Biochemist: This site on a DUF3127 domain-containing protein mixes aromatic rings with lysines, an arginine and acidic groups. How can a nanobody cover the greasy surfaces while accommodating the charges beside them?

The target is: MKCEAEGRILVELPSTGGVTKDGKDWEKREYIMETSERYHSKMRFSVCSFDGPVENPPKVGDKIRVNFTVEAREYKGNWYNEVRVHRTENINQ

The starting nanobody is: DVQLVESGGGLVQPGGSLRLSCAASGRTFSTYDMGWFRQAPGKEREFIGAIRWDGRSTYYAVSEKGRFTISRDNSKNTLYLQMNSLRPEDTAVYYCAALELVDGDEELFKPVYWGQGTLVTVSS

Co-folded model of the target and the binder:
């Protein structure tokens, strides 16, 4: 499911990282964005790198447009949604 | 929390074999995916491979394919690394780690508990 949203970065959450099955370092940065839509809903999303650190990560306070996917994964009978941003574009106020 | 202790390291001749063990205590061992890593002097820690919590699936780094075998015995709370055809380049401190799931992505391994390591020296 491919989606687009606009908003402001409110919070940067603690980052995570580790190793892929191919032995590469991965990093996941997570954020809370307040969307520009009518109800100003909040979206938690991740920005990922699968070979080293995330480049040019968003900062708290940035106004951005994001292109993202929502995908569910199953593990041990539990279902997990991932909201992953693939592209960001800074927006002038 | 889980505590992990590696053993079985030592001096071995090139071409030889060695089996490392990783004994777990604390929380339930059988709920964790497990991994093996190594770190040679002056180098970054290197991923060797991983095994699923139930022991049914294993993953190996491309460079180690065919020489190393990962197994586990959940009844003994023990993880194993069988190393064959050892070379001087395999000299390193070997670590086991417990891995957590990241957003249901079975291809991403997040080490959360580490053993203290066991030294393997491959030398004539």
């Amino acid at each position: 499911m491919k989606c687009e949203a606009e908003g402001r970065i409110l919070v940067e959450l603690p980052s995570t990282g580790g190793v892929t099955k191919d032995g590469k370092d991965w990093e996941k940065r997570e954020y809370i964005m307040e969307t520009s839509e009518r109800y100003h809903s909040k979206m938690r999303f991740s920005v990922c790198s699968f070979d080293g650190p995330v480049e040019n990560p968003p900062k708290v306070g940035d106004k951005i447009r994001v292109n993202f996917t929502v995908e569910a994964r199953e593990y041990k009978g539990n279902w997990y949604n991932e909201v992953r941003v693939h592209r960001t574009e800074n927006i002038n106020q | 929390d889980v505590q992990l202790v590696e053993s079985g390291g030592g001096l071995v001749q090139p071409g030889g074999s060695l089996r490392l063990s990783c004994a777990a205590s604390g929380r339930t061992f059988s709920t964790y995916d497990m991994g093996w890593f190594r770190q040679a002097p002056g180098k970054e820690r290197e991923f060797i491979g991983a095994i699923r919590w139930d022991g049914r699936s294993t993953y190996y780094a491309v460079s180690e394919k065919g020489r190393f075998t990962i197994s586990r015995d959940n009844s003994k709370n023990t993880l194993y690394l069988q190393m064959n055809s050892l070379r001087p380049e395999d000299t390193a401190v070997y670590y086991c780690a417990a891995l957590e799931l990241v957003d249901g992505d079975e291809e991403l391994f997040k080490p959360v508990y580490w053993g203290q390591g066991t030294l393997v020296t491959v030398s004539s």

Structural biologist: All structures and binding effects here are inferred by computation, not measured. Numbering runs sequentially along each chain, not by an antibody scheme. Each mutant is compared with the best design so far, the template.

Biochemist: Does Arg52→Gly in the binder's CDR2 improve the fit?

Structural biologist: No, predicted binding worsens. Arg52 only grazes target Tyr75, and the mutant has no reliable pose. Glycine may loosen the loop, but that slight contact explains little.

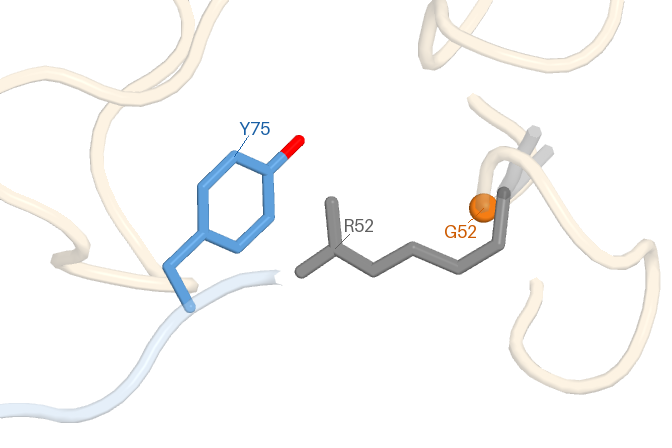
Arg52→Gly beside target Tyr75, with the old side chain gray, the new one orange and the target blue. Throughout, dashed lines are the polar contacts of just the one model drawn; the description keeps to bonds found in a majority of the models.

Biochemist: What is the expected outcome of Leu101→Asn + Asp105→Asn in CDR3?

Structural biologist: Likely much improved, and this becomes the template. Asn101 keeps leucine's contact with target Tyr75 but gives up Tyr80. Position 105 still lies against target Arg73, and binder Trp53 gains contact with Tyr75. Neutral amides may suit this partly polar surface, though neither mutation can be credited alone.

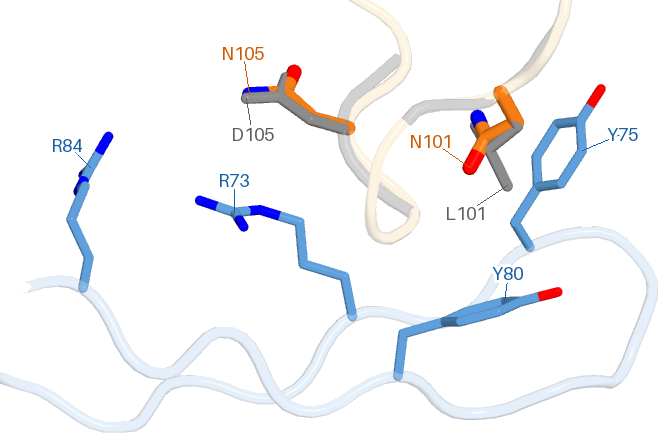
Leu101→Asn + Asp105→Asn with target Arg73, Tyr75, Tyr80 and Arg84.

Biochemist: Does Asp33→Ile + Asp103→Met weaken or strengthen the association?

Structural biologist: It weakens it in the model. CDR1's Asp33 loses its hydrogen bond to target Tyr75, and CDR3's Asp103 trades a salt bridge with target Lys28 for glancing contacts. Binder Thr31 and Trp53 also lose their hold. These hydrophobic side chains apparently cannot replace the polar links.

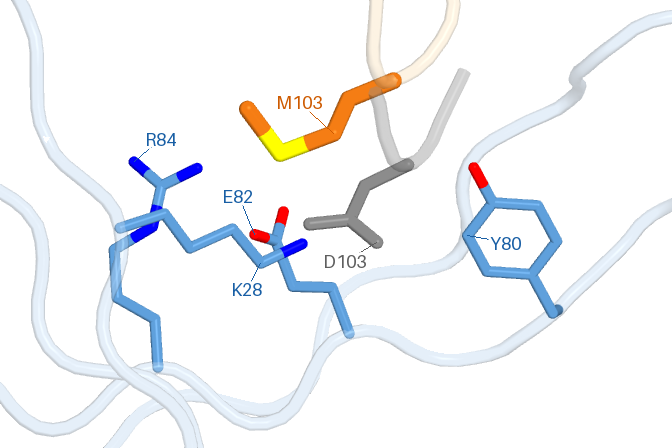
Asp103→Met among target Lys28, Tyr80, Glu82 and Arg84.

Biochemist: Does Tyr59→Leu + Leu108→Tyr improve complementarity?

Structural biologist: No, predicted binding worsens greatly. Position 59 in CDR2 still meets target Lys21, while Tyr108 in CDR3 keeps target Trp26 and Phe50 and adds Thr20. The contacts don't explain the drop, although tyrosine might be too bulky or polar at 108.

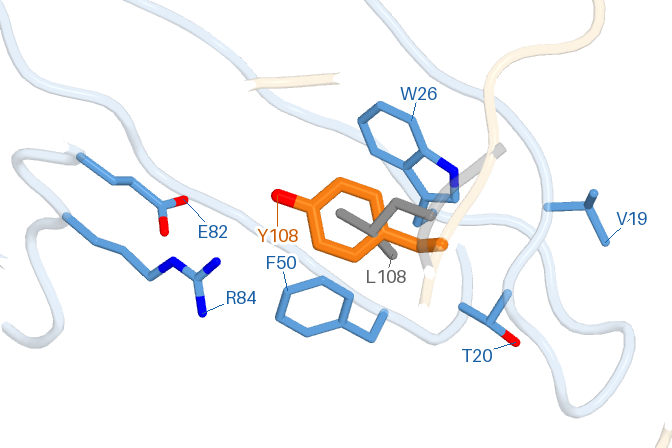
Leu108→Tyr near target Val19, Thr20, Trp26 and Phe50.

Biochemist: What should we expect from Arg56→Ser + Val102→Pro + Lys110→Leu?

Structural biologist: Likely improved binding, so all three enter the template. Position 56 in CDR2 has no stable target contact either way. In CDR3, Pro102 and Leu110 both stay against target Trp26, though 110 leaves Thr16. Binder Asp103 gains contact with target Glu82, while binder Phe47 and Trp53 lose Lys21 and Tyr75, respectively. Proline may stiffen the loop, and shedding positive charge may suit a lysine-rich site, but the contributions aren't separable.

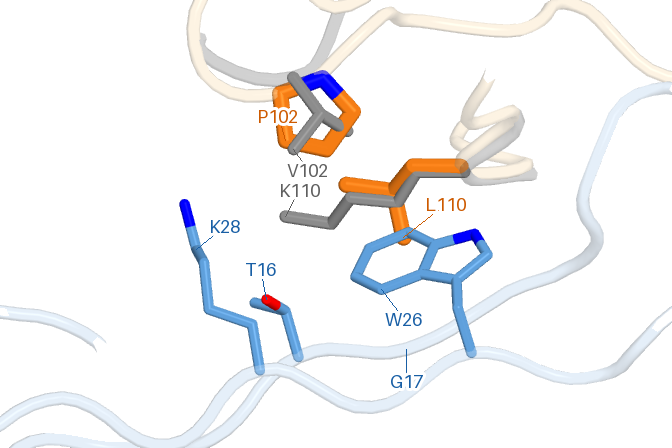
Val102→Pro + Lys110→Leu with target Thr16, Gly17, Trp26 and Lys28.

Biochemist: Does Tyr32→Gln + Asn101→Tyr + Glu106→Tyr loosen or tighten binding?

Structural biologist: It is predicted to loosen it sharply. In the template, CDR1's Tyr32 brushes target Lys76, and CDR3's Asn101 and Glu106 rest on target Tyr75. Two new rings might crowd that tyrosine, but with no dependable pose this is conjecture.

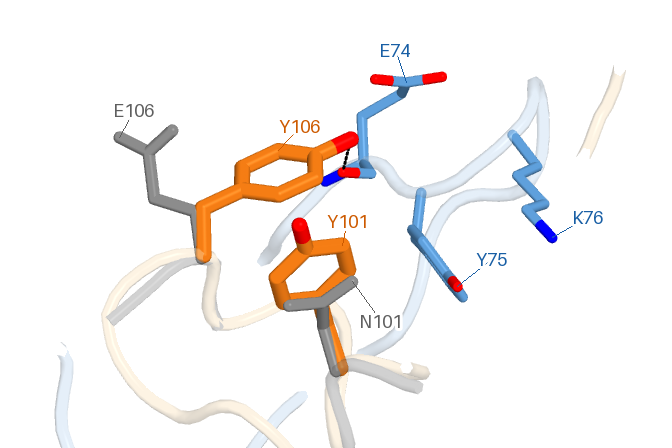
Asn101→Tyr + Glu106→Tyr beside target Glu74, Tyr75 and Lys76.

Biochemist: Does Asn101→Leu + Pro102→Val, restoring two starting residues, improve the fit?

Structural biologist: No, computed binding is far worse. Contacts with target Tyr75 and Trp26 persist, and valine even reaches target Lys28, so lost contacts aren't the explanation. The Asn101 and Pro102 pair may instead favor a useful loop shape.

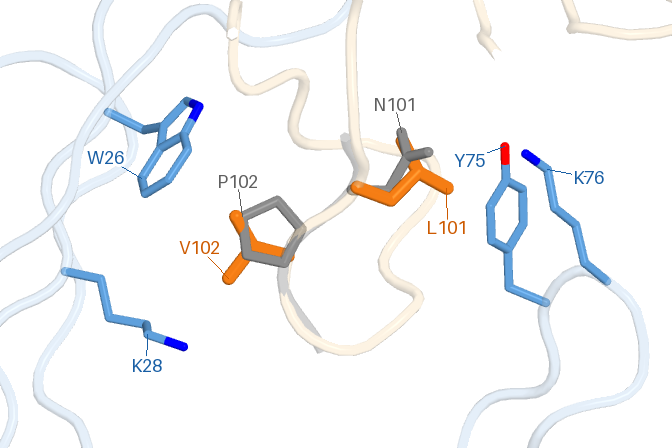
Asn101→Leu + Pro102→Val with target Trp26, Lys28, Tyr75 and Lys76.

Biochemist: How is Thr31→Asp in CDR1 expected to compare with the template?

Structural biologist: Binding is likely impaired. The backbone hydrogen bond to target Lys76 survives, and binder Asn101 gains a hydrogen bond to target Tyr75. Those contacts don't account for the decline.

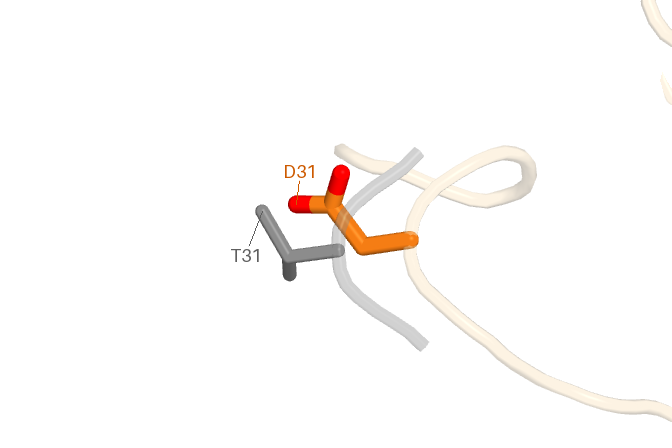
Thr31→Asp, with no target residue close enough to draw.

Biochemist: Does Tyr59→Arg + Asp103→Asn weaken or strengthen the association?

Structural biologist: It weakens it greatly in the prediction. Arg59 keeps target Lys21 and adds a salt bridge to Asp22, and binder Asn101 gains a hydrogen bond to Tyr75. Asn103 removes a like-charge pairing with target Glu82 but forfeits the Lys28 salt bridge. That loss may outweigh the gains, though arginine beside Lys21 could also cost something.

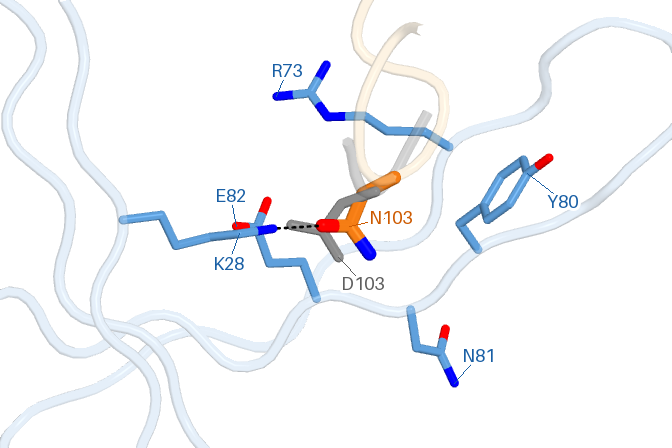
Asp103→Asn among target Lys28, Arg73, Tyr80 and Glu82.

Biochemist: Does Asp33→Met + Asp103→Lys + Glu107→Trp improve complementarity?

Structural biologist: No, predicted binding is much worse, with no trustworthy pose. The template's Asp33 hydrogen-bonds to target Tyr75, Asp103 pairs with target Lys28, and CDR3's Glu107 lies along target Lys21, bonded backbone to backbone. Removing three acids and adding a lysine plausibly mismatches this basic surface.

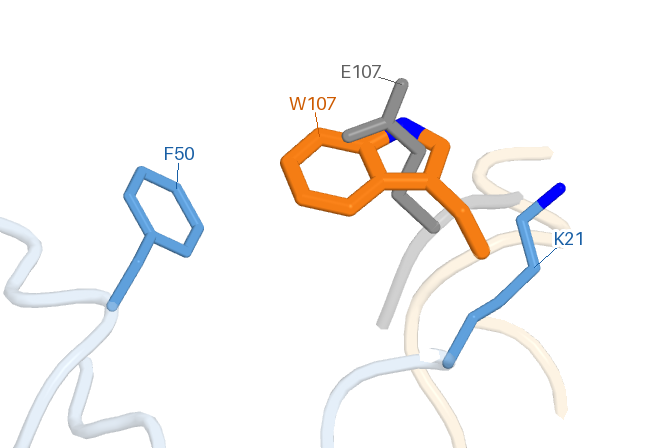
Glu107→Trp near target Lys21 and Phe50.

Biochemist: What is the expected outcome of Ser57→Lys in CDR2?

Structural biologist: Likely improved, and Lys57 joins the template. Neither residue contacts the target consistently, so the effect seems indirect. Binder Asp33 and Trp53 now nestle against target Tyr75, and binder Asp103 gains a backbone hydrogen bond to target Arg73.

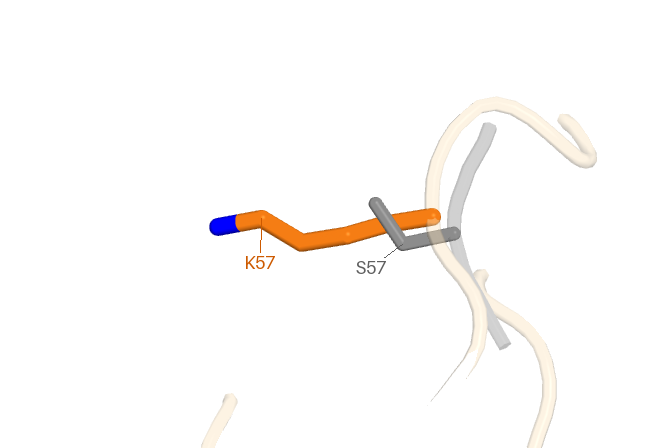
Ser57→Lys, with no target residue near enough to show.

Biochemist: Does Thr31→Ala + Leu108→Asp loosen or tighten binding?

Structural biologist: It loosens modelled binding severely, and the pose becomes uncertain. Thr31 makes a backbone hydrogen bond to target Lys76, while Leu108 covers target Thr20, Trp26 and Phe50. Burying a carboxylate against those rings is the likelier problem, though it isn't isolated here.

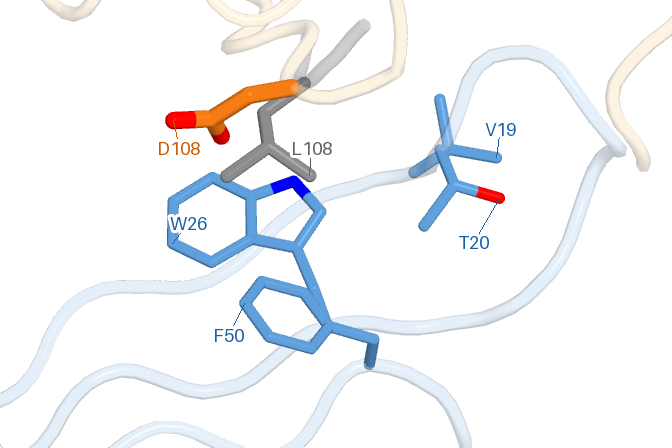
Leu108→Asp, laid onto the earlier design's pose, with target Val19, Thr20, Trp26 and Phe50.

Biochemist: Does Tyr59→Asp + Asn101→Tyr + Phe109→Ser improve the fit?

Structural biologist: No, predicted binding falls steeply, and the mutant cannot be placed reliably. In the template, Tyr59 meets target Lys21 and Asn101 meets target Tyr75. CDR3's Phe109 spans target Val19, Thr20 and Lys21, with backbone hydrogen bonds to Val19 and Trp26. Serine lacks that broad surface, but Tyr101 could share the blame.

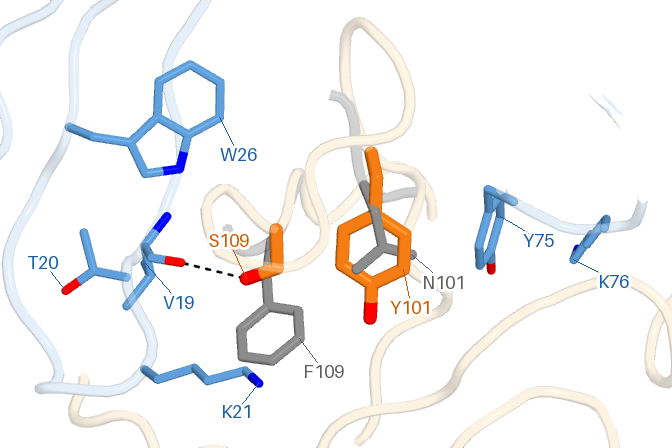
Asn101→Tyr + Phe109→Ser with target Val19, Thr20, Lys21, Trp26 and Tyr75.

Biochemist: What should we expect from Arg52→Leu + Trp53→Tyr in CDR2?

Structural biologist: Likely comparable binding, so the template stays. Leucine grazes target Tyr75 as arginine does, Tyr53 preserves the packing against target Tyr75 and Lys76, and binder Asp33 gains a salt bridge to Lys76. One aromatic ring seems able to replace another here.

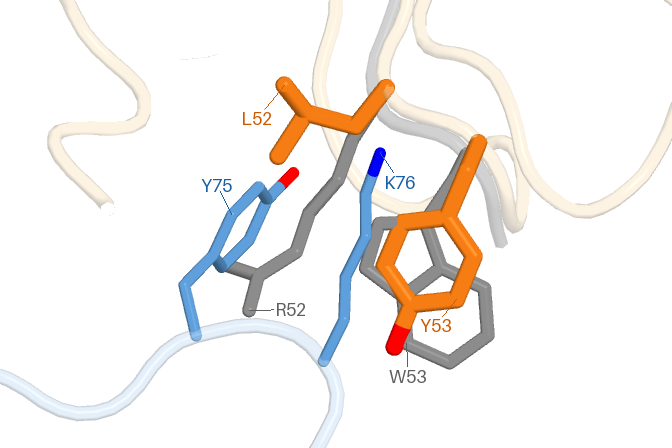
Arg52→Leu + Trp53→Tyr beside target Tyr75 and Lys76.

Biochemist: Does Asn105→Gly weaken or strengthen the association?

Structural biologist: It is predicted to weaken it greatly. Contact with target Arg73 disappears, and binder Thr31 and Asp33 lose their links to Lys76 and Tyr75, although binder Glu106 gains a backbone hydrogen bond to Lys21. This single mutation suggests that Asn105 helps seat more than its own loop.

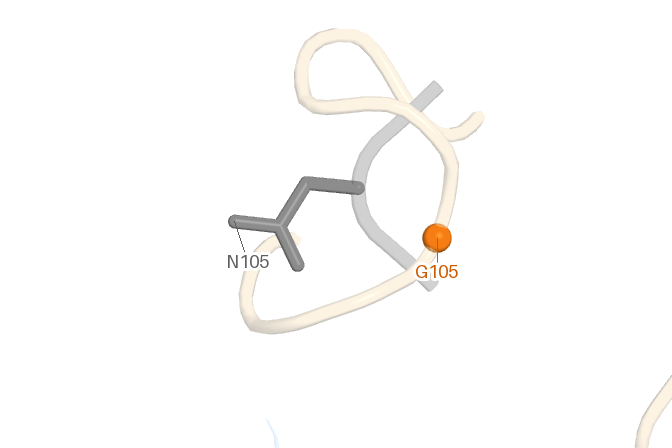
Asn105→Gly, with the old binder laid onto the new pose and no target residue close enough to draw.

Biochemist: Does Arg52→Lys + Tyr59→Asp improve complementarity?

Structural biologist: No, predicted binding is about unchanged, and the template stands. Lys52 meets target Tyr75 more fully, Asp59 keeps target Lys21, and binder Glu107 gains a salt bridge to that lysine. Perhaps offsetting this, binder Lys57 sits near Lys21's like charge, and binder Trp53 and Leu108 lose Tyr75 and Thr20, respectively.

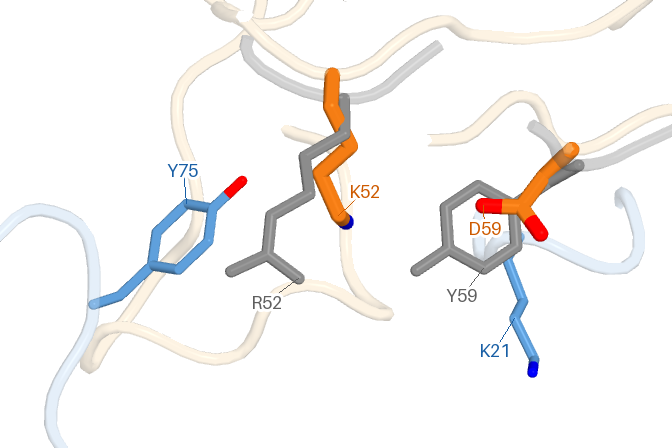
Arg52→Lys + Tyr59→Asp with target Lys21 and Tyr75.

Biochemist: How is Gly104→Thr + Asn105→Asp in CDR3 expected to fare?

Structural biologist: Binding is likely much impaired. Threonine presses against target Arg73 and Tyr75, which glycine only skims, while Asp105 nearly loses Arg73 despite their opposite charges. Binder Asp33 and Trp53 lose Tyr75, though binder Asp103 gains a salt bridge to target Arg84. Bulk at 104 may wedge the surfaces apart, but either mutation could be responsible.

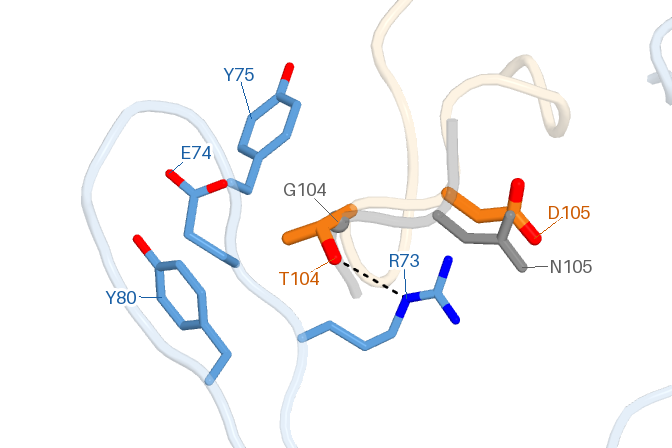
Gly104→Thr + Asn105→Asp with target Arg73, Glu74, Tyr75 and Tyr80.

Biochemist: Which design is best overall?

Structural biologist: The one carrying Arg56→Ser + Ser57→Lys + Leu101→Asn + Val102→Pro + Asp105→Asn + Lys110→Leu. Its predicted binding is far better than the starting nanobody's, and its interface is modelled with confidence.

Its sequence is: DVQLVESGGGLVQPGGSLRLSCAASGRTFSTYDMGWFRQAPGKEREFIGAIRWDGSKTYYAVSEKGRFTISRDNSKNTLYLQMNSLRPEDTAVYYCAALENPDGNEELFLPVYWGQGTLVTVSS

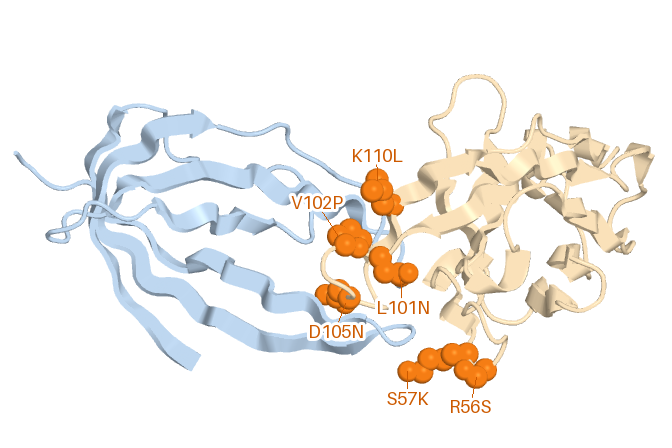
The whole final complex, with the target pale blue, the binder pale orange and side chains that differ from the start as orange spheres.

Biochemist: So what does this target want from a binder?

Structural biologist: The predictions favor hydrophobic cover for target Val19, Trp26 and Phe50, supplied by binder Pro102, Leu108, Phe109 and Leu110 with framework Phe37 and Phe47. Backbone hydrogen bonds from binder 107 and 109 fasten the target loop at Lys21 and Val19.

Beside that patch, they favor polar binder residues: Asp103 for target Lys28, Asn105 against target Arg73, and Asp33 and Asn101 at target Tyr75, joined by an aromatic ring at 53. Thr31 is preferred to aspartate, and Lys57 appears to help indirectly. Positions 52 and 59 tolerate some substitutions, at least in combination.

They disfavor glycine at 52 or 105, and combinations that remove the acid at 103, enlarge Gly104, put tyrosine at 101, or replace Leu108 or Phe109 with more polar residues. An added contact is no reason by itself to keep a mutation, since several mutants gain one and still lose predicted affinity.